The target is an anti-sigma factor antagonist from Bacteroidota.

Target sequence: MLRIEKTIVQKSVILQLIGEVDASNSVELDDAIQTLVQEDAKSILVDGTGLEYISSAGLGVFMSYLEEFEEKQIVLVIFGLSDKVQQVFHILGLDQLINIKETKEEALEVVYAK

Starting nanobody (VHH) sequence: QVQLVESGGGVVQPGRSLRLSCAASGFTFGRYIMGWYRQAPGKQRELVASIRSRTRRKNYADSVKGRFTISRDNSKNTMYLQMNSLKPEDTAVYYCAKLEFYPYFDLEFYWGQGTQVTVSS

Computed backbone of the complex, before any changes:
Amino acid sequence: MLRIEKTIVQKSVILQLIGEVDASNSVELDDAIQTLVQEDAKSILVDGTGLEYISSAGLGVFMSYLEEFEEKQIVLVIFGLSDKVQQVFHILGLDQLINIKETKEEALEVVYAK
Amino acid sequence: QVQLVESGGGVVQPGRSLRLSCAASGFTFGRYIMGWYRQAPGKQRELVASIRSRTRRKNYADSVKGRFTISRDNSKNTMYLQMNSLKPEDTAVYYCAKLEFYPYFDLEFYWGQGTQVTVSS
């Protein structure tokens, strides 16, 4: 079961993920991100502190935005992942392609360094 | 049909250089992130370097930063890996990869047959 909560902090949008992302609900995550892009968000932080599990379908959602965000100069940073969830990103080297930070403060530093 | 053909591998002494090439066909090369993976005997395949489709921004594994350079020529449908200061730890089969990400259907990578790189004294 997945809950997604949106918060706006100054120039950044934080999406908090609570529960599990799998093939049955990854469309909800994709819809949330697409909405932010359509609203011209330039910085998207994903709060993963409540994220218990992510499948390859959920990873595919994040990775499918890599080229669009690069071209549109949209910053995407994921923070607060458990060791178990972060290990999923490390398999196949996907953590080389997406910004992952341990804390919210580190994630905000990425956003403000731009 | 997606085809990726690696070349340029060989046996070299430590400290020497090799340049790998990957000839791509069967897809619109310029639309996809491309990467080099390697697999040493008994180990998992690891991402060595990747290059974005339009901006051509490059990413490297820490173990190869400063020694390896990835590049692409979209007009020739070819990706390259320049490998300098080679070490015995770089010995592996190197694979060219087309990185393809689908939000609902998993990750789908296409691989070449690989080219062997052996670094030995």

All structures and changes in binding described here are computed predictions, and none has been checked by measurement.

Round 1 applies R57K+F101I+F105K to the starting design, and the modelled interaction gets stronger. In the binder's CDR3, Phe105 has no stable contact, whereas Lys105 forms a salt bridge with target Asp30, a hydrogen bond with Ser64 and a backbone hydrogen bond with Val61. Binder Ile101 stays against target Met63 and trades Leu66 and Leu94 for Ser64. In CDR2, Lys57 still touches target Glu70 but lacks the arginine's salt bridge. The new polar anchor at 105 is a plausible source of the gain, though the mutations are not tested separately. This variant becomes the current lead.

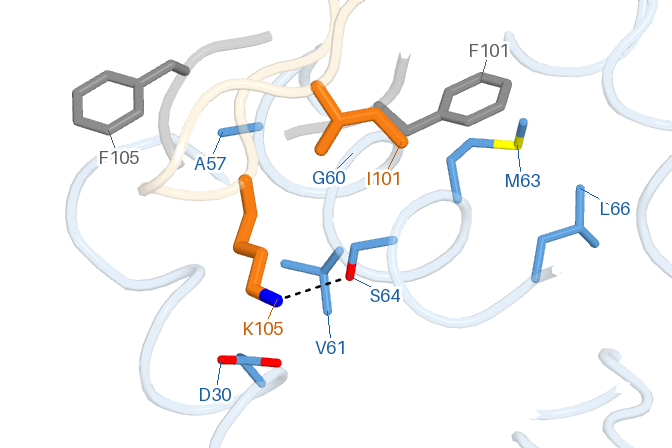
F101I+F105K near target Asp30, Val61, Met63 and Ser64, with old side chains in gray, new ones in orange and target residues in blue. The close-ups each come from a single predicted structure, whose polar contacts are dashed; the description keeps to bonds found in a majority of the models.

Round 2 tries R52K+N59H in CDR2, and the variant is predicted to bind more weakly than the current lead. Lys52 reproduces the arginine's contacts with target Leu66, Glu67 and Glu70, including the Glu70 salt bridge. Binder His59 rests against target Gln96 and Leu97, but lacks the hydrogen bond that Asn59 makes to the Gln96 backbone. That loss may contribute, as may hydrogen bonds lost at binder Ser53 and Asp106. Neither mutation is kept.

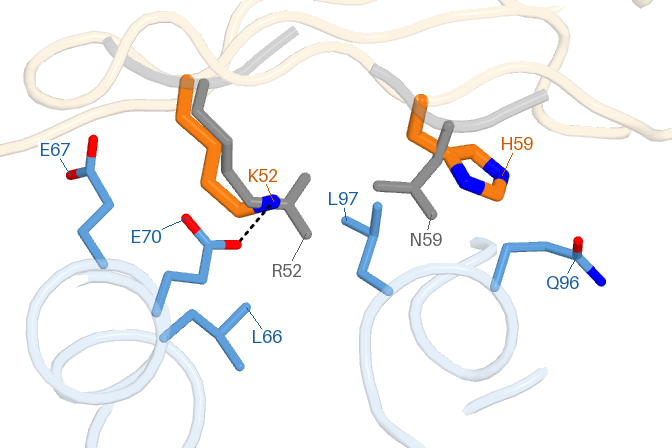
R52K+N59H beside target Leu66, Glu67, Glu70, Gln96 and Leu97.

With D106V+E108Y in round 3, the nanobody is predicted to bind more tightly. In CDR3, Asp106 hydrogen-bonds to target Ser56 and the backbone of Ala57, and Val106 replaces those bonds with packing against the same residues. A small nonpolar group may suit this uncharged patch, since burying a carboxylate means stripping away its water. Binder position 108 has no stable contact as Glu or Tyr, so any part it plays is unexplained. Both mutations join the current lead.

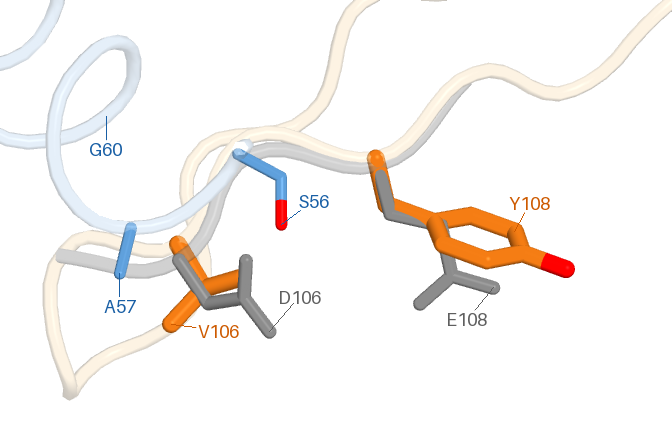
D106V+E108Y with target Ser56, Ala57 and Gly60.

Round 4 brings L99V+V106Y to CDR3, and the modelled interaction gets much weaker. Binder Leu99 only grazes target Leu94 and Leu97, and the shorter valine loses even that. Tyr106 keeps target Ala57 but reaches Ala23 in place of Ser56, while neighboring binder Leu107 loses its backbone hydrogen bond to Ser56. The bulky ring may push this stretch of the loop out of position. The current lead is unchanged.

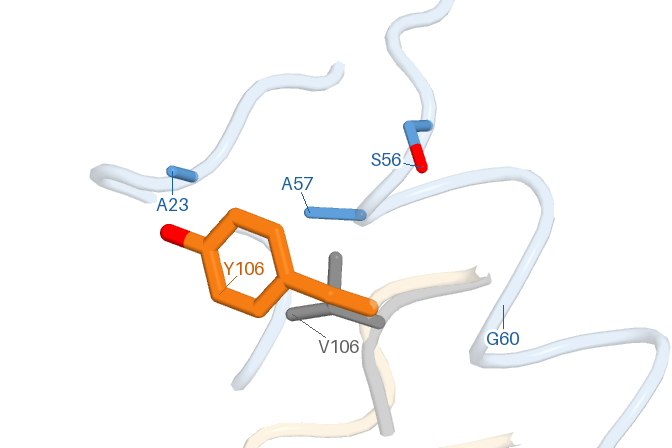
V106Y among target Ala23, Ser56, Ala57 and Gly60.

In round 5, L99M+L107I gives a variant predicted to bind much more weakly. Binder Leu107 lies against target Met63 and Leu94 and bonds backbone to backbone with Ser56. Ile107 sits against Leu59, Gly60 and Met63 without that bond, and binder Val106 loses target Ala57. Met99 does gain packing against target Leu94. Isoleucine branches closer to the backbone than leucine, so shape may matter here as well as hydrophobicity. The pair is dropped.

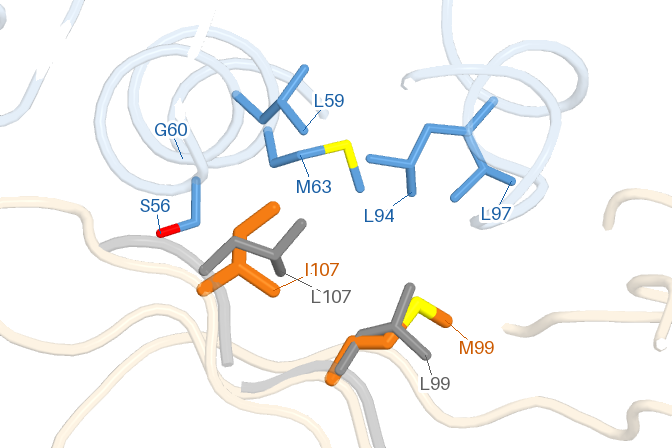
L99M+L107I with target Ser56, Leu59, Met63 and Leu94.

Round 6 puts R52I+R54D into CDR2, and the modelled interaction weakens sharply. This loop faces an acidic stretch of target helix, where binder Arg52 pairs with Glu70 and binder Arg54 with Glu71. Ile52 makes no stable contact, Asp54 brings a negative charge close to target Glu67, and binder Thr55 loses its hydrogen bonds. Lost attraction and added repulsion probably outweigh the new salt bridges from binder Arg31 and Lys57. The current lead stands.

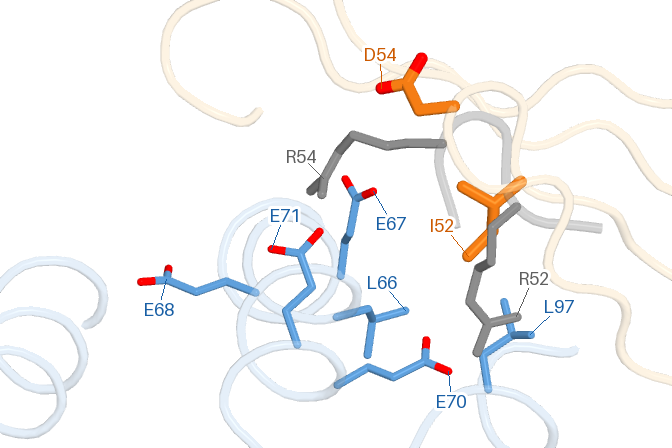
R52I+R54D facing target Glu67, Glu68, Glu70 and Glu71.

Round 7 tests S53G+R54A+T55G, which is predicted to bind much more weakly. Binder position 53 only brushes target Glu67 before and after. Ala54 and Gly55, however, give up the Glu71 salt bridge and the hydrogen bonds to Glu67 and Glu70 on the target. Framework Leu47 and Ala61 also lose their backbone hydrogen bonds to target Gln96, suggesting that trimming CDR2 shifts how the whole nanobody sits. The variant is set aside.

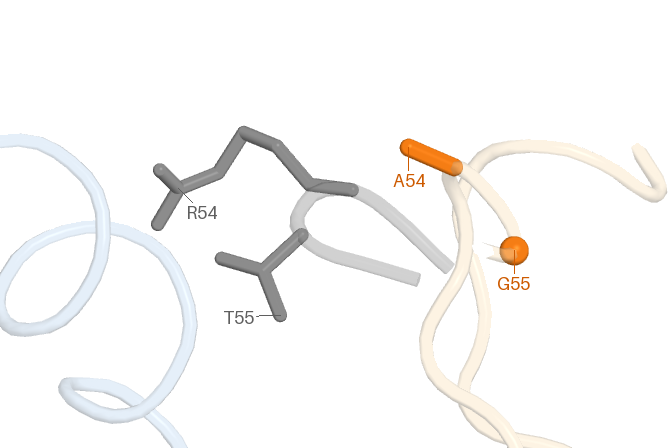
R54A+T55G, with the old binder laid onto the new pose and no target residue close enough to draw.

For S50I+K105T in round 8, the modelled interaction is far weaker. Ile50 in CDR2 makes fuller contact with target Leu97 than serine does. In CDR3, Thr105 loses the lysine's salt bridge to target Asp30 and backbone bond to Val61, and merely skims Ser56, Ala57 and Gly60. The framework bonds to target Gln96 disappear again. This fits a need for a long, positive side chain at 105, although Ile50 may share the cost. Neither is carried forward.

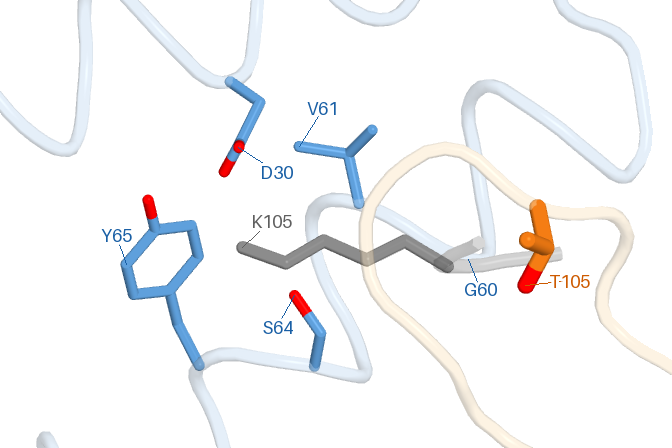
K105T with target Asp30, Val61, Ser64 and Tyr65.

Round 9 combines R52I+R54I+T55E, and predicted binding is much weaker. The isoleucines cannot replace the arginines' salt bridges to target Glu70 and Glu71, and binder Glu55 keeps none of the threonine's contacts. Binder Asn59 also loses its bond to target Gln96. Although binder Lys57 picks up a salt bridge to Glu70, the loop is now less positive and probably a poorer match for the acidic helix. The current lead is retained.

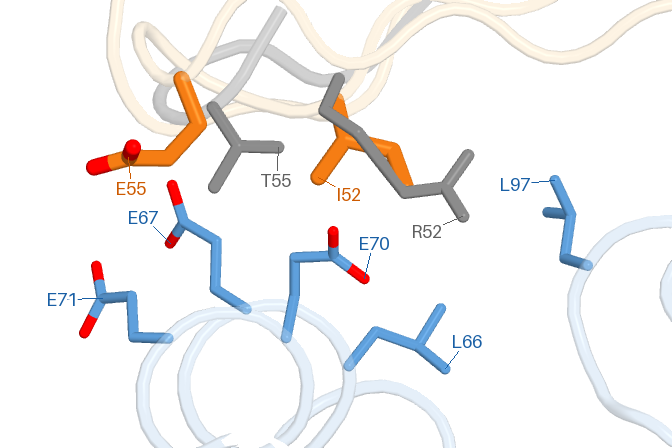
R52I+T55E near target Leu66, Glu67, Glu70 and Glu71.

In round 10, K105V+L107S makes the modelled interaction much weaker. Val105 loses the links to target Asp30, Val61 and Ser64, while the small, polar Ser107 gives up target Met63, Leu94 and the backbone bond with Ser56. Between them, binder Val106 comes away from target Ser56 and Ala57. Removing a charged anchor and a hydrophobic one together appears to release this part of CDR3. Both mutations are discarded.

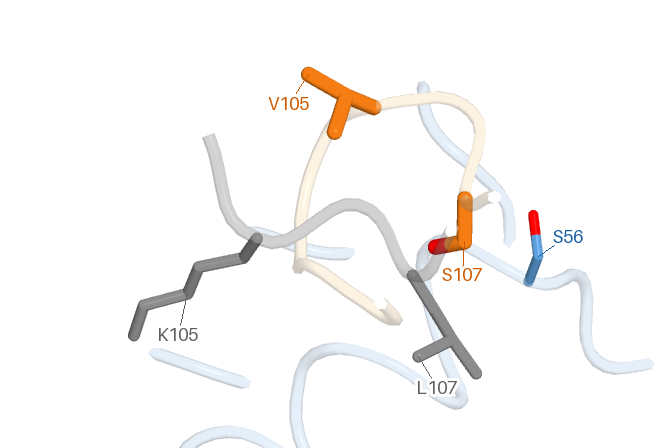
K105V+L107S and target Ser56, with the old binder laid onto the new pose.

Round 11 introduces S50D+N59D in CDR2, and the variant is predicted to bind far more weakly. In the current lead, Ser50 and Asn59 both sit by target Leu97, with Asn59 bonded to the Gln96 backbone. The variant cannot be placed reliably on the target, so its contacts offer no explanation. Carboxylates beside a leucine would be costly to bury, but that is an inference from chemistry alone. The current lead stays.

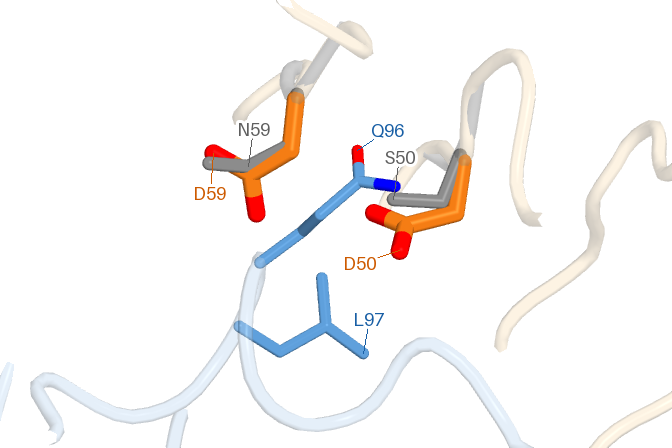
S50D+N59D by target Gln96 and Leu97, with the variant laid onto the earlier design's pose.

With R31E+R52M+F109I in round 12, the modelled interaction stays about the same. Glu31 in CDR1 loses the arginine's hold on target Ser64, and Ile109 in CDR3 hardly reaches target Leu92, which the phenylalanine lies against. Met52 gives up the salt bridge to target Glu70 but packs against Glu67 and Leu97, and binder Lys57 takes over the pairing with Glu70. That substitute may help make Arg52 replaceable in this setting. The mutations are not adopted.

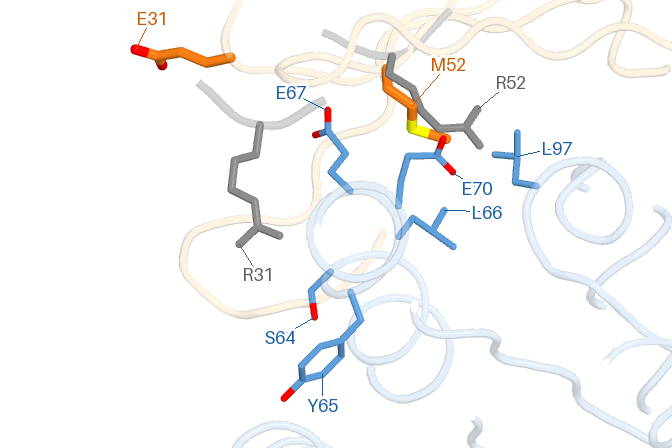
R31E+R52M with target Ser64, Glu67, Glu70 and Leu97.

Round 13 tries R52M+R54I+V106D, and the nanobody is predicted to bind more weakly. Met52 touches target Leu66 and Glu67, with binder Lys57 again pairing with Glu70. Ile54 keeps the packing and backbone bond to target Glu67 but loses the Glu71 salt bridge, and Asp106 restores its earlier hydrogen bonds to target Ser56 and Ala57. Since Met52 is tolerated in round 12, positions 54 and 106 are the likelier sources of the loss. The current lead is kept.

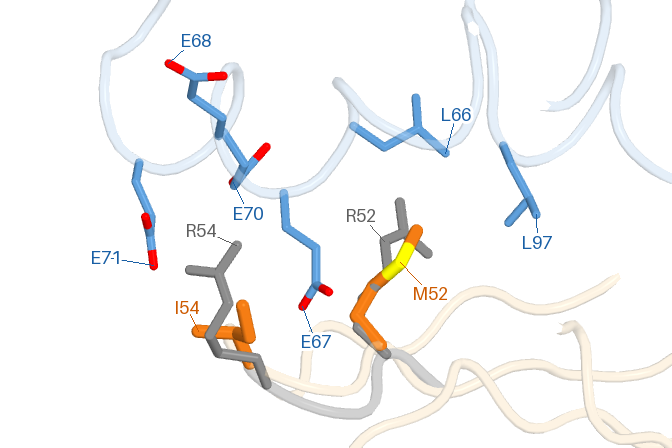
R52M+R54I beside target Leu66, Glu67, Glu70 and Glu71.

In round 14, R54D+T55G weakens the modelled interaction. Asp54 exchanges the salt bridge to target Glu71 for an approach to the like-charged Glu67, and Gly55 loses the threonine's contacts with the acidic helix. Binder Ile33 and Ser53 gain contacts with target Glu67. These, along with the retained Arg52, may explain why the drop is smaller than in round 6. Neither mutation goes forward.

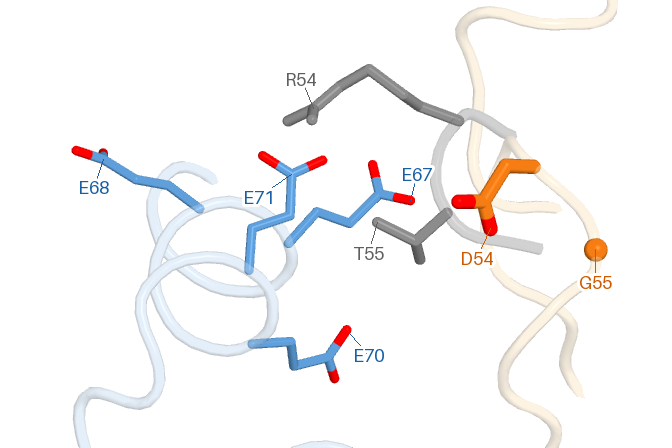
R54D+T55G facing target Glu67, Glu68, Glu70 and Glu71.

Round 15 pairs S50R+R52E, and much weaker binding is predicted. No dependable bound structure emerges, so the new contacts are unknown. Judging from the current lead, Glu52 would put a negative charge next to target Glu67 and Glu70, and Arg50 would place a long, charged side chain beside target Leu97. Either could disrupt binding, and the variant is dropped.

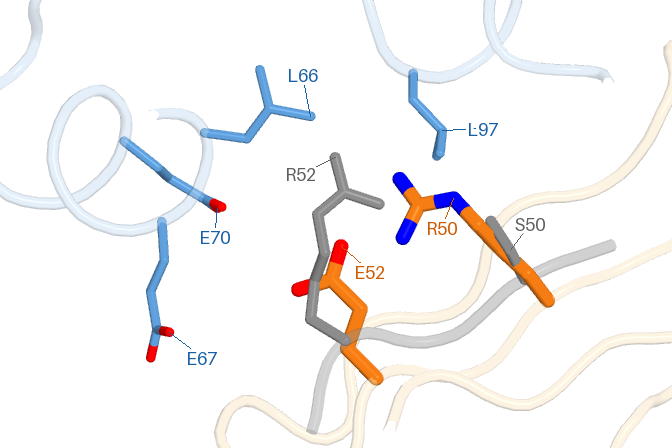
S50R+R52E with target Leu66, Glu67, Glu70 and Leu97.

After S50P+S53R in round 16, the modelled interaction gets much weaker. Both new residues gain a contact: Pro50 rests against target Leu97, and the backbone of Arg53 bonds to target Glu67. However, binder Arg52 and Thr55 lose their packing against Glu67, and Thr55 its backbone bond to it. Proline may distort the strand leading into CDR2, or the extra arginine may rearrange the loop. The current lead does not change.

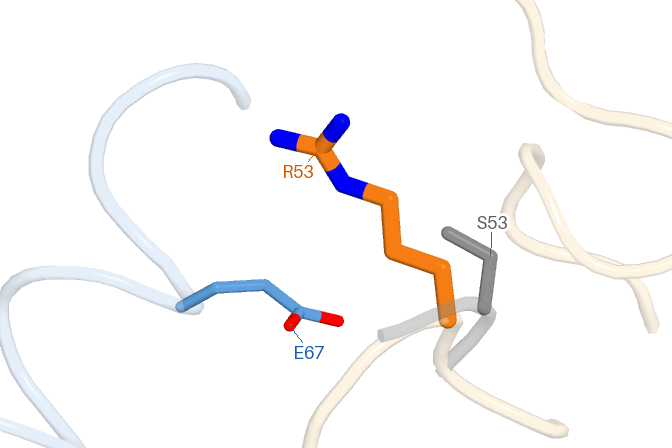
S53R next to target Glu67.

Round 17 tests S50R+R54H+I101T, which is predicted to bind far more weakly. The complex is too uncertain for its contacts to be read. Histidine, shorter and mostly neutral, would be a poor substitute for Arg54 opposite target Glu71, and Thr101 would bring a hydroxyl to target Met63. Arg50 is shared with the similarly unplaced variant of round 15, which makes it a suspect without isolating it. None of these is kept.

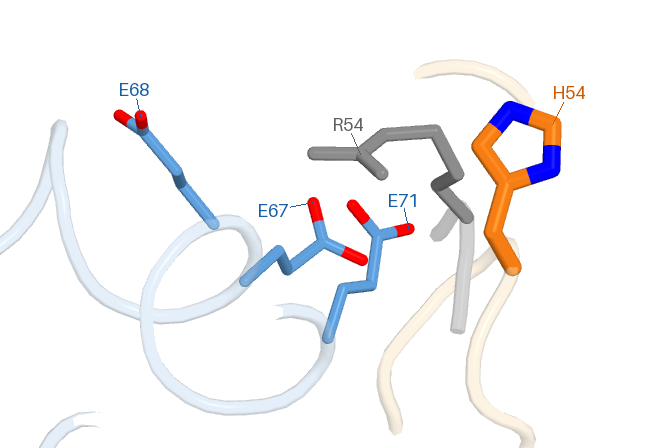
R54H near target Glu67, Glu68 and Glu71, with the variant laid onto the earlier design's pose.

In round 18, S50F+N59I+V106K yields a weaker modelled interaction. Phe50 gains packing against target Gly93 and Leu97, and Lys106 covers target Ser56 and Ala57 as valine does. Ile59 touches target Gln96 and Leu97 but cannot make the asparagine's hydrogen bond. Backbone bonds also vanish from binder Leu47 to target Gln96, and from binder Arg54 and Thr55 to target Glu67. The added contacts apparently do not repay these losses, and the current lead remains.

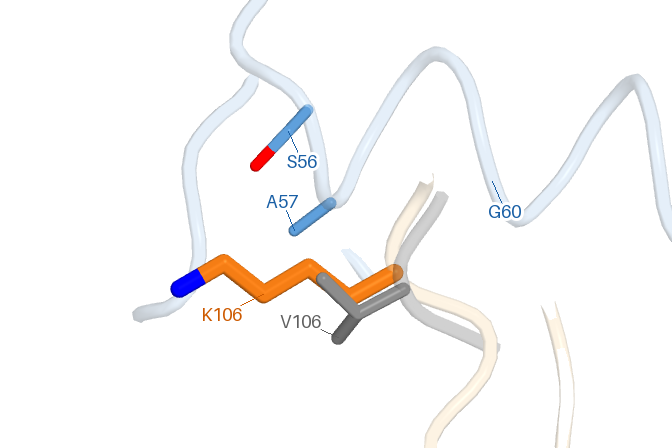
V106K with target Ser56, Ala57 and Gly60.

Round 19 makes S53G+I101V, and the variant is predicted to bind more tightly. Val101 keeps target Met63 and Ser64 and adds Gly60, while neighboring binder Tyr102 now packs against Ser64 and hydrogen-bonds to its backbone. The smaller side chain may let CDR3 settle closer to the helix. Gly53, like serine, only grazes target Glu67, so its contacts explain none of the gain. Both mutations are carried forward.

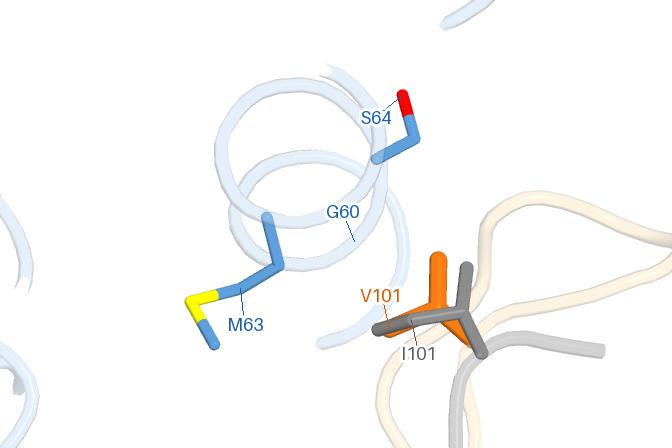
I101V against target Gly60, Met63 and Ser64.

The best design overall is the round 19 variant, which carries S53G+R57K+F101V+F105K+D106V+E108Y. It is predicted to bind much more tightly than the starting nanobody, and its interface is modelled with confidence.

Final sequence: QVQLVESGGGVVQPGRSLRLSCAASGFTFGRYIMGWYRQAPGKQRELVASIRGRTRKKNYADSVKGRFTISRDNSKNTMYLQMNSLKPEDTAVYYCAKLEVYPYKVLYFYWGQGTQVTVSS

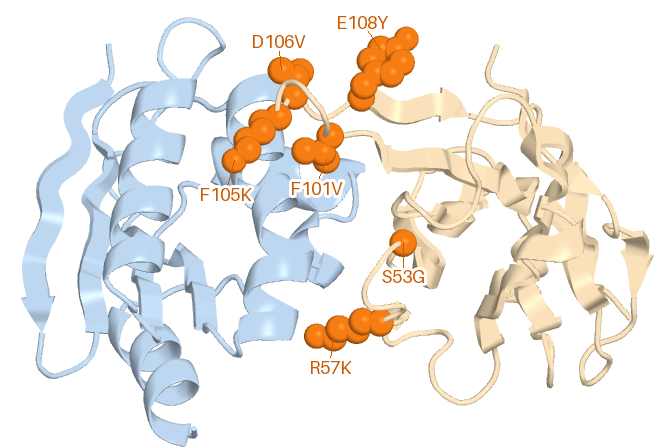
The whole final complex, with the target in pale blue, the binder in pale orange and side chains that differ from the start as orange spheres.

Against this target, the predictions favor a CDR3 that combines a positive anchor with compact nonpolar packing. That means lysine at 105 to reach target Asp30, valine at 101 against Gly60, Met63 and Ser64, and valine at 106 over Ser56 and Ala57. Leucine at 107 covers target Leu59, Met63 and Leu94 while its backbone bonds to Ser56.

In CDR2, they favor positive and hydrogen-bonding residues opposite target Glu67, Glu70 and Glu71, namely Arg52, Arg54 and Thr55. Position 52 has some latitude, since methionine is tolerated in one combination. Binder Asn59 and the backbones of framework Leu47 and Ala61 hold target Gln96, while binder Tyr37 and Phe109 meet target Leu92.

The predictions argue against putting acidic residues in CDR2, stripping the side chains at 54 and 55, shortening Lys105, enlarging Val106 or reshaping Leu107. Ser50 is best left alone, as every variant that replaces it is predicted to bind more weakly. All of these mutations come in combinations, so the preference at any one position remains an inference.